Researcher: How does an antibody grip a surface where acidic side chains lie among arginines, hydrophobic groups and polar backbone, each needing a different kind of partner? That is the problem posed by this site on a DUF4087 domain-containing protein from Gammaproteobacteria.

The target sequence is: MKYFVILVSCIIIFSLWPSWSDGPYEVYWIDGEKSLGYSLGEGAYIRRIESPRKMEANEKYISMYACPDDSCGFYYIDKTKDHQFAEASEFVFGPYTKAKFMELQQTMLLPKLDTE

The starting antibody Fv is: VH: DVQLQESGPSLVKPSQTLSLTCSVTGDSIRRNLWSWIRKFPGNRLEYMGYVTSAGIALYNPSLKSRISITRDTSKNQYYLDLNSVTTEDTATYYCANGSLSYWGQGTLVTVSA VL: DIVLTQSPATLSVTPGNSVSLSCRASQSVGNLLHWYQQKSHESPRLLIKYADELESGIPSRFRGRGRGTRFRLSINSVETEDFGMYFCQQSAGTTLTFGGGTKLEIK

This is the structural model for those sequences.
Amino acid sequence: MKYFVILVSCIIIFSLWPSWSDGPYEVYWIDGEKSLGYSLGEGAYIRRIESPRKMEANEKYISMYACPDDSCGFYYIDKTKDHQFAEASEFVFGPYTKAKFMELQQTMLLPKLDTE
Amino acid sequence: DVQLQESGPSLVKPSQTLSLTCSVTGDSIRRNLWSWIRKFPGNRLEYMGYVTSAGIALYNPSLKSRISITRDTSKNQYYLDLNSVTTEDTATYYCANGSLSYWGQGTLVTVSA
Amino acid sequence: DIVLTQSPATLSVTPGNSVSLSCRASQSVGNLLHWYQQKSHESPRLLIKYADELESGIPSRFRGRGRGTRFRLSINSVETEDFGMYFCQQSAGTTLTFGGGTKLEIK
Repeated sequence: MKYFVILVSCIIIFSLWPSWSDGPYEVYWIDGEKSLGYSLGEGAYIRRIESPRKMEANEKYISMYACPDDSCGFYYIDKTKDHQFAEASEFVFGPYTKAKFMELQQTMLLPKLDTE
Repeated sequence: DVQLQESGPSLVKPSQTLSLTCSVTGDSIRRNLWSWIRKFPGNRLEYMGYVTSAGIALYNPSLKSRISITRDTSKNQYYLDLNSVTTEDTATYYCANGSLSYWGQGTLVTVSA
Repeated sequence: DIVLTQSPATLSVTPGNSVSLSCRASQSVGNLLHWYQQKSHESPRLLIKYADELESGIPSRFRGRGRGTRFRLSINSVETEDFGMYFCQQSAGTTLTFGGGTKLEIK
């Protein structure tokens, strides 16, 4: 009980980072950098986007706010085209401004992000 | 746009290692996937494997015991090593990106005594 | 491995006529089937991705269709520059595989 409380306190700080997943898409930490990756199994993955902050998924898409190279913008992934041999440019779209992304959310029915 | 170019020997003796270099311009090999493909006499294409953005290589199971794909991000190059070659490894070797939308010009490697 | 069977092996056609090439997969690949052209002494050229999406810069006389295990590549009004080898390729399996090819030649 007591060691569990101490361990939980330390792990809560790290485990409160979103443990987000959606099918093969998982959040990974490599060399202190957060990435959204496509899992290949056995601990291997292909990086899809760096520095994700917010993510929401529906059946076809993942909406994201991310800051690769400290430059933030809005992105979406077309999950219907993604596979282990695909190029990121084929199915990761962005960066978009907030205004443009809100337009895309409506026209394409992208998952809504909490943009507050 | 992305450009890829193969380089290496055109003749290799049986039992030796075939070693090729792919030089990439227009994109960083730290991103995306980078592939090797070969075309045998008779127009049969074989996907050999790829190296990921994380530097992990995945191989066609038929070659797994003999193949190595590595990279040097500082030179923006990636490499193919195929060990213990036989005359059946005579083919045109191509490097390509992950989606196979950009291909090198190809290099014919003949394995002959 | 997913085996792709292309037919016919050779297709002879007079320029101006239309043709259709077949690719059949040993198991479903969804829409993860792609078409390439390769002329003598050239690298393969991507024509169609994801069964029916025309690659940028490819003439609209090329059209792909199909899903699952049966796919076709159509060329409307064949031009002399279209002669060469055509390959289908799948990306659904644990490794990529190619079909054996169809040679398109002048009749």

Modeller: All structures and binding effects here are computed, not measured. Numbering runs sequentially along each chain rather than by an antibody scheme.

Researcher: What does light-chain Gly93Phe do in CDR-L3?

Modeller: The starting design has no reliable placement on the target, so the glycine has no assignable contacts. The mutant ranks lower. It also lacks a settled position, leaving no contacts to explain the result.

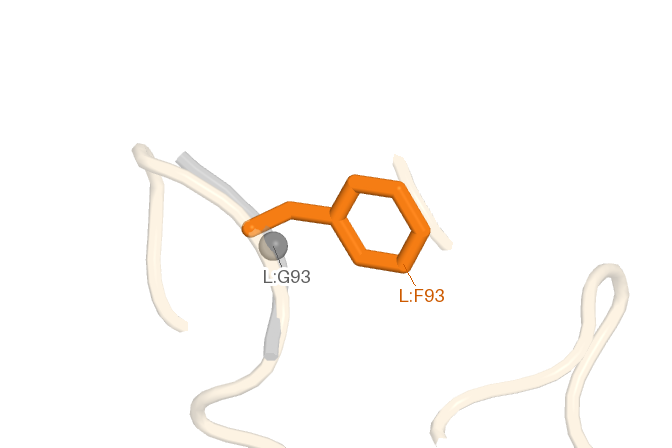
Light-chain Gly93Phe is shown with the old residue gray and the new one orange, and no target residue, otherwise blue, is near enough to draw. Here and below, any dashes link polar atoms that lie close in one sampled model; the text goes by what most predictions agree on, which may be fewer bonds.

Researcher: And heavy-chain Asn32Arg + light-chain Tyr50Asp + light-chain Leu96Phe?

Modeller: These residues, in CDR-H1, CDR-L2 and CDR-L3, likewise have no defined partners. The combination comes out behind the start in the prediction. Its placement stays uncertain, and no single mutation can be blamed.

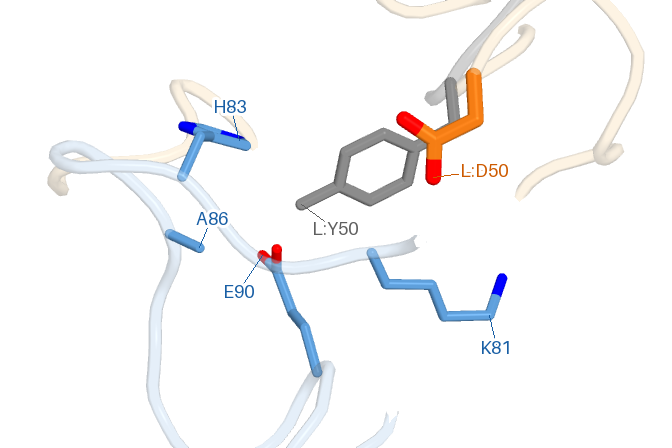
Light-chain Tyr50Asp is shown with target Lys81, His83, Ala86 and Glu90.

Researcher: What about heavy-chain Leu58Met + light-chain Tyr50Trp + light-chain Thr94Glu?

Modeller: The original residues lie in CDR-H2, CDR-L2 and CDR-L3, again without assignable contacts. Predicted binding is weaker. No dependable complex emerges to suggest why, and the starting design stays.

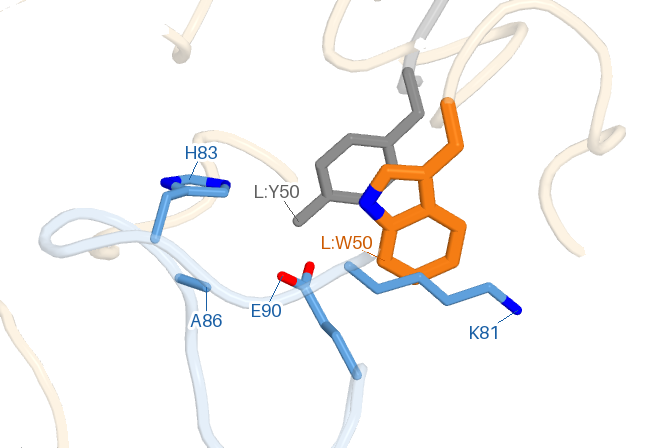
Light-chain Tyr50Trp is shown with target Lys81, His83, Ala86 and Glu90.

Researcher: How does heavy-chain Ala54Asn fare?

Modeller: This CDR-H2 alanine offers only a methyl group and has no known partner. The mutation is predicted to boost binding greatly, and it is carried forward. The antibody now has a defined position, with the asparagine hydrogen bonding to the backbone of target Gly43 and Tyr45 and resting against Tyr45. An amide can both donate and accept hydrogen bonds, so it probably anchors the loop in a way that a methyl cannot.

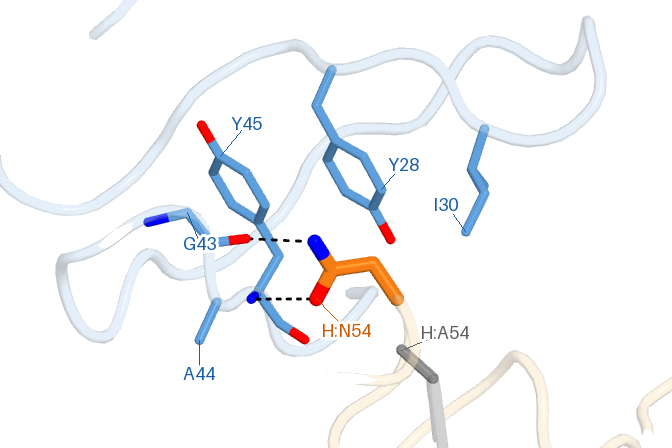
Heavy-chain Ala54Asn is shown with target Tyr28, Ile30, Gly43, Ala44 and Tyr45.

Researcher: What happens next door with heavy-chain Gly55Arg?

Modeller: The glycine makes no consistent contact with the target. This mutant ranks higher and becomes the best design so far. The arginine forms a salt bridge with target Asp31, and heavy-chain Arg31 now leans on target Arg47. The likely benefit is a long, positive side chain reaching a carboxylate.

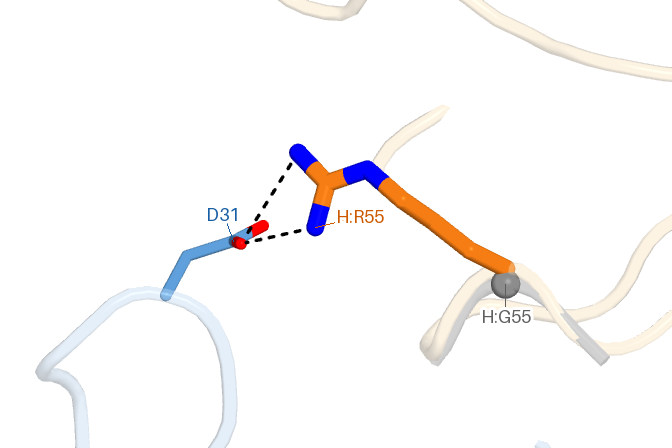
Heavy-chain Gly55Arg is shown with target Asp31.

Researcher: And heavy-chain Ser99Asn in CDR-H3?

Modeller: The serine lies against target Glu87 and hydrogen bonds to it. The change is predicted to destabilize the complex. Asparagine hydrogen bonds to target Glu90 and, backbone to backbone, to Phe85, but the bonds from heavy-chain positions 99 and 101 to target Glu87 disappear. Heavy-chain Asp27 also comes near that glutamate. Poorer pairing of its negative charge may outweigh the new bonds.

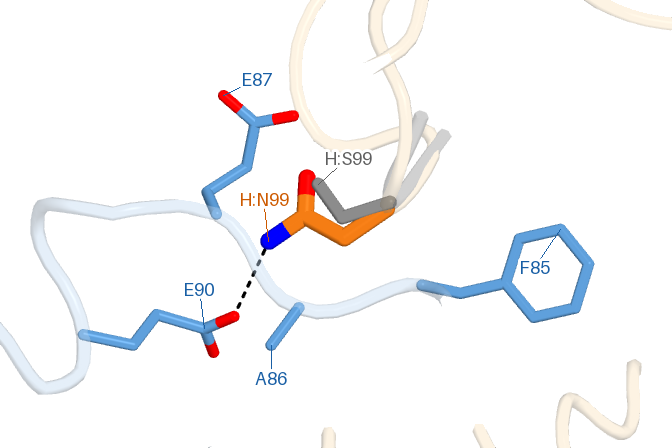
Heavy-chain Ser99Asn is shown with target Phe85, Ala86, Glu87 and Glu90.

Researcher: What of heavy-chain Thr52Tyr + light-chain Tyr50Phe + light-chain Ser91His?

Modeller: The threonine grazes target Leu40, Ala44 and Tyr45. The light-chain tyrosine packs against and hydrogen bonds to target His83 and Glu90, while the serine rests on target Phe85. Predicted binding is much weaker. The antibody shifts: the new tyrosine meets target Ile46 and the Arg47 backbone, the phenylalanine lies against target Lys81 and Glu90, and the histidine bonds to target His83. The light-chain tyrosine's hydrogen bonds are gone, as is the salt bridge from heavy-chain Arg30 to target Glu50. Added bulk and a missing hydroxyl could both contribute, but their effects cannot be separated.

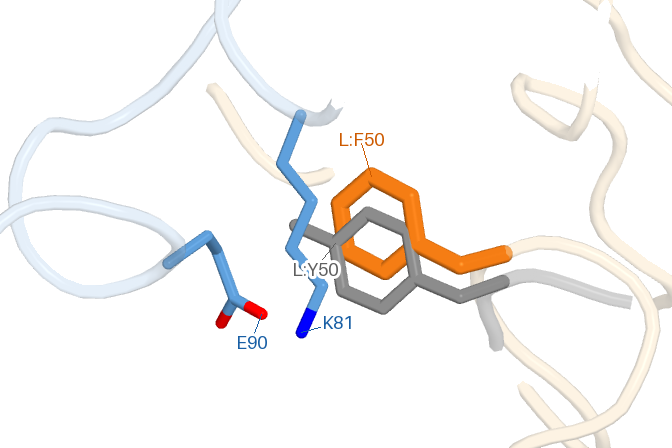
Light-chain Tyr50Phe is shown with target Lys81 and Glu90, with the old binder superimposed on the new pose.

Researcher: What does heavy-chain Arg30Ala do in CDR-H1?

Modeller: The arginine forms salt bridges with target Glu33 and Glu50. Its backbone hydrogen bonds to target Arg47, although their positive charges sit close together. The mutation is predicted to diminish binding. Alanine only brushes target Arg47, and heavy-chain Arg31 loses its packing against target Arg47 and Glu50. Attraction to the glutamates apparently outweighs the nearby repulsion.

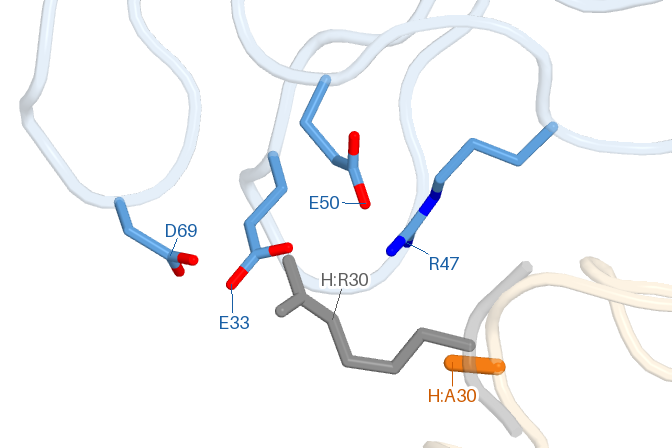
Heavy-chain Arg30Ala is shown with target Glu33, Arg47, Glu50 and Asp69.

Researcher: How about light-chain Leu32Gln + Thr94Ser + Leu96Pro?

Modeller: Leu32, in CDR-L1, rests on target His83. In CDR-L3, Thr94 skims target Gln84 and Phe85, and Leu96 sits against Phe85. The mutant comes out ahead in the prediction, so all three mutations are kept. The new residues touch the same partners, but the heavy chain adjusts. Its Asn32 gains hydrogen bonds to target Arg48 and the Arg47 backbone, and its Arg30 settles against target Glu50, while its Arg31 and Ser53 give up some contacts. The benefit may therefore be indirect, and this mutant alone cannot assign it to one mutation.

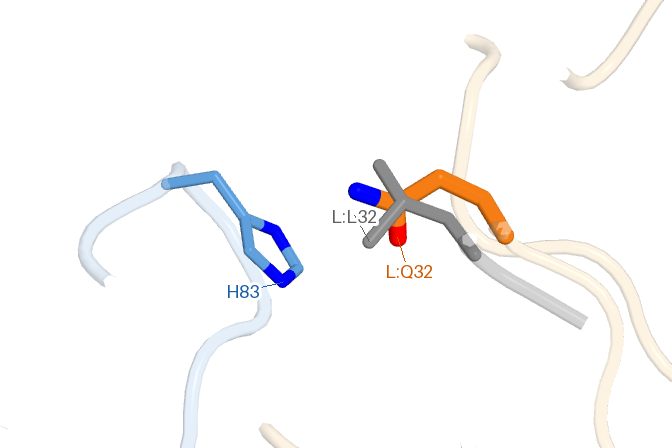
Light-chain Leu32Gln is shown with target His83.

Researcher: And heavy-chain Leu33Phe?

Modeller: This CDR-H1 leucine nestles against target Ile46, Gln84 and Phe85. The mutant ranks far lower than the best design so far. The ring keeps target Ile46 and Phe85 but trades Gln84 for Ala86 and Glu87. Heavy-chain Arg31 gains a salt bridge to target Asp69, while heavy-chain Arg30 loses its bridge to target Glu33. The larger, flatter side chain probably disturbs how the whole loop sits.

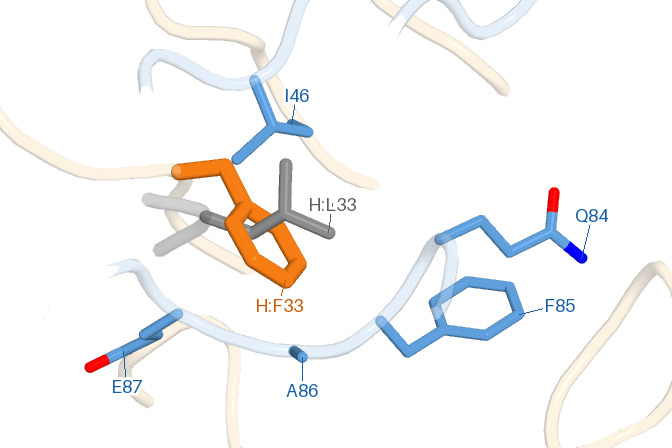
Heavy-chain Leu33Phe is shown with target Ile46, Gln84, Phe85, Ala86 and Glu87.

Researcher: What does heavy-chain Ser99Asn do with the altered light chain?

Modeller: The serine still touches and hydrogen bonds to target Glu87. Predicted binding is again weaker. Asparagine bonds to target Glu90 and, through its own backbone, to Glu87. Heavy-chain Asn32 also bonds to that glutamate but lets go of target Arg48. Meanwhile, target Glu87 loses its bond from heavy-chain Asn97 and again has heavy-chain Asp27 nearby. In both backgrounds, serine seems to support a better polar network.

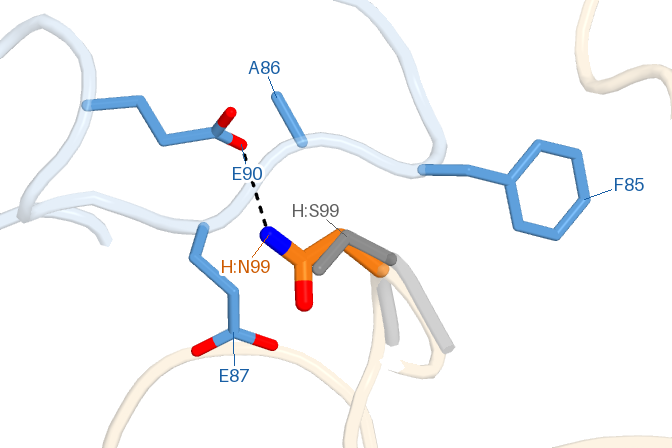
Heavy-chain Ser99Asn is shown with target Phe85, Ala86, Glu87 and Glu90.

Researcher: What about heavy-chain Asn97Trp?

Modeller: This CDR-H3 asparagine hydrogen bonds to target Glu87. Tryptophan is predicted to destabilize the complex severely. The antibody can no longer be placed reliably, perhaps because the bulky indole cannot fit where the small amide makes its bond.

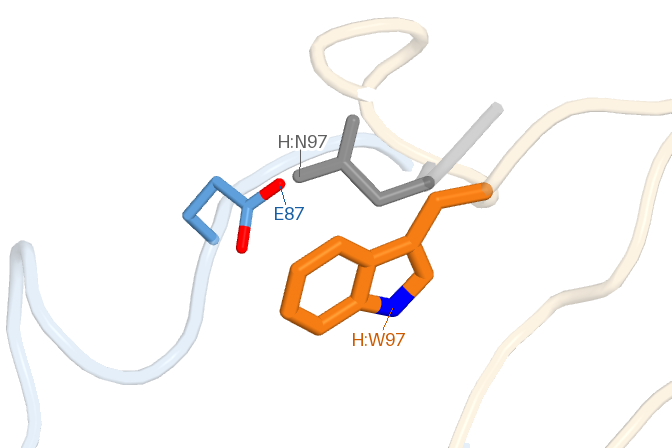
Heavy-chain Asn97Trp is shown with target Glu87.

Researcher: And light-chain Pro96Leu, which restores the starting residue?

Modeller: The proline lies against target Phe85. The reversal comes out far behind in the prediction. Leucine touches the same ring, but heavy-chain Asn32 loses its bonds to target Arg47 and Arg48, and heavy-chain Arg30 its packing against target Glu50. Those contacts arrive with the light-chain triple mutation, so this isolates a role for proline, at least alongside light-chain Gln32 and Ser94. Its compact, rigid ring may help seat the neighbouring heavy chain.

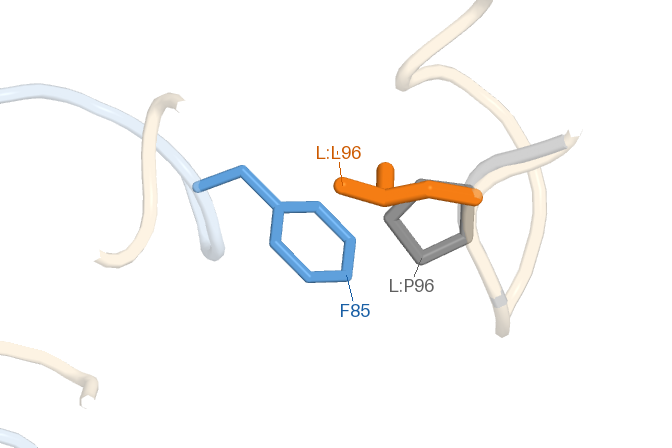
Light-chain Pro96Leu is shown with target Phe85.

Researcher: How does heavy-chain Asn97Phe compare?

Modeller: It replaces the same amide that bonds to target Glu87. Predicted binding is far weaker than for the best design so far. As with tryptophan, no trustworthy placement remains. Phenylalanine's side chain cannot donate that hydrogen bond, and both results suggest a position suited to something small and polar.

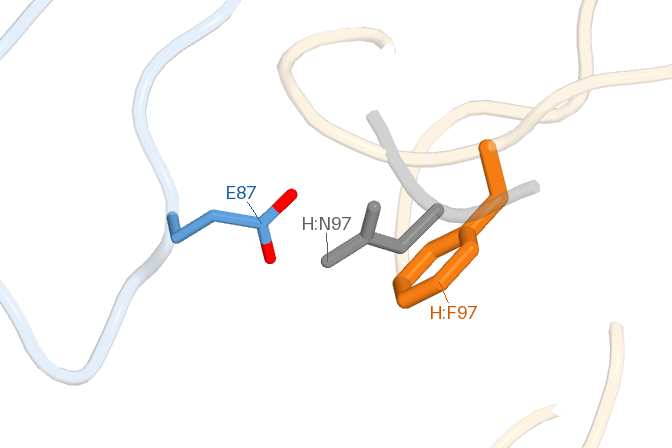
Heavy-chain Asn97Phe is shown with target Glu87.

Researcher: What happens with heavy-chain Leu33Met + heavy-chain Asn54His + light-chain Gly93Tyr?

Modeller: The leucine contacts target Ile46, Gln84 and Phe85, the asparagine bonds to the backbone of target Gly43 and Tyr45, and the glycine just reaches target Phe85. Together, the mutations are predicted to diminish binding sharply. Methionine loses target Gln84, histidine rests on target Ile30 without the backbone bonds, and tyrosine only skims target Gln84 and Phe85. Heavy-chain Tyr50 and Ser53 also lose hydrogen bonds. Loss of the asparagine anchor is a plausible cause, though it is not isolated here.

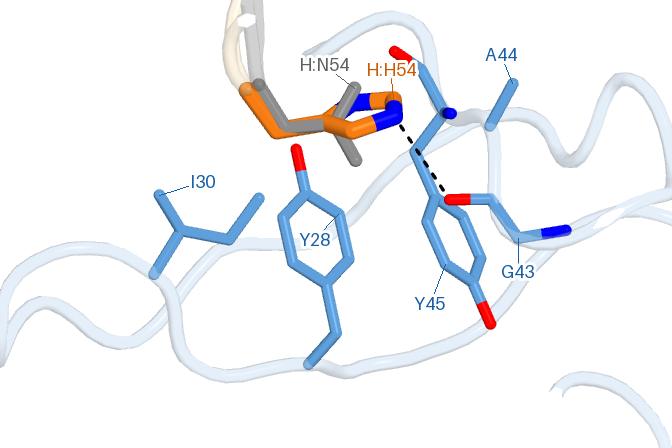
Heavy-chain Asn54His is shown with target Tyr28, Ile30, Gly43, Ala44 and Tyr45.

Researcher: And heavy-chain Arg55Phe + Gly98Arg + Ser99Tyr?

Modeller: The arginine pairs with target Asp31, the glycine lightly touches target Phe85, and the serine bonds to target Glu87. This mutant ranks much lower. Its position on the target becomes uncertain. Removing a salt bridge while crowding CDR-H3 could explain that, but the share of each mutation is unknown.

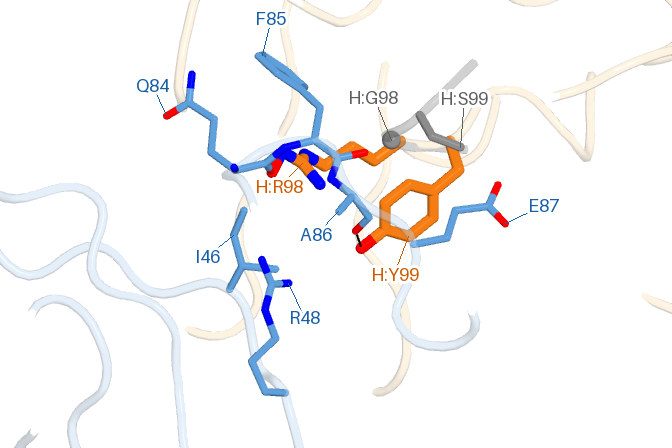
Heavy-chain Gly98Arg + Ser99Tyr is shown with target Ile46, Arg48, Gln84, Phe85, Ala86 and Glu87.

Researcher: What about heavy-chain Leu33Phe + Tyr50Trp + Ser53Val?

Modeller: The leucine sits against target Ile46, Gln84 and Phe85. In CDR-H2, the tyrosine contacts target Leu40 and Phe85 and bonds to Gln84, while the serine bonds to target Tyr28 and the backbone of Tyr45 and Arg47. The prediction puts this mutant far behind. Phenylalanine again reaches target Ala86 and Glu87, while tryptophan and valine still pack but make none of those hydrogen bonds. Heavy-chain Arg30 loses its bridge to target Glu33. Since heavy-chain Leu33Phe alone ranks far lower, any added cost of losing the hydroxyls is uncertain.

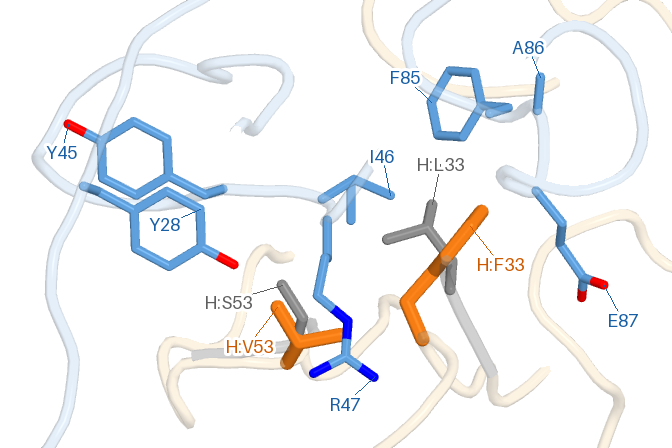
Heavy-chain Leu33Phe + Ser53Val is shown with target Tyr28, Tyr45, Ile46, Arg47, Phe85, Ala86 and Glu87.

Researcher: Which design ranks highest overall?

Modeller: It carries heavy-chain Ala54Asn + Gly55Arg and light-chain Leu32Gln + Thr94Ser + Leu96Pro. Its predicted binding is far stronger than the start's, and its interface is modelled with confidence.

Its sequence is: VH: DVQLQESGPSLVKPSQTLSLTCSVTGDSIRRNLWSWIRKFPGNRLEYMGYVTSNRIALYNPSLKSRISITRDTSKNQYYLDLNSVTTEDTATYYCANGSLSYWGQGTLVTVSA VL: DIVLTQSPATLSVTPGNSVSLSCRASQSVGNQLHWYQQKSHESPRLLIKYADELESGIPSRFRGRGRGTRFRLSINSVETEDFGMYFCQQSAGSTPTFGGGTKLEIK

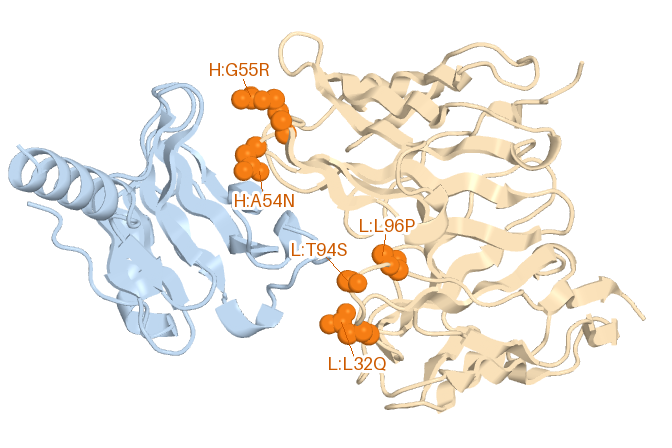
The whole final complex is shown with the target pale blue, the binder pale orange and the side chains that differ from the start as orange spheres.

Researcher: So what does this target want from a binder?

Modeller: The predictions favor small hydrogen-bonding side chains along the target backbone from Gly43 to Arg47, above all heavy-chain Asn54, with Ser53 beside it. They favor positive charges facing the acids: heavy-chain Arg30 at target Glu33 and Glu50, and heavy-chain Arg55 at target Asp31. Heavy-chain Arg31 and light-chain Lys49 also pair with target Glu50 and Glu90, respectively, though no mutant tests them.

Around target Phe85, they favor the moderate hydrophobic bulk of heavy-chain Leu33 and the compact light-chain Pro96. Heavy-chain Tyr50 and light-chain Tyr50 add packing and hydrogen bond to target Gln84 and His83, respectively. Target Glu87 is best served by the small, polar heavy-chain Asn97 and Ser99.

The predictions argue against phenylalanine at heavy-chain 33, aromatic rings at heavy-chain 97, asparagine at heavy-chain 99, trimming heavy-chain Arg30 to alanine and returning light-chain Pro96 to leucine. They favor keeping the existing polar network intact over adding contacts that disturb it.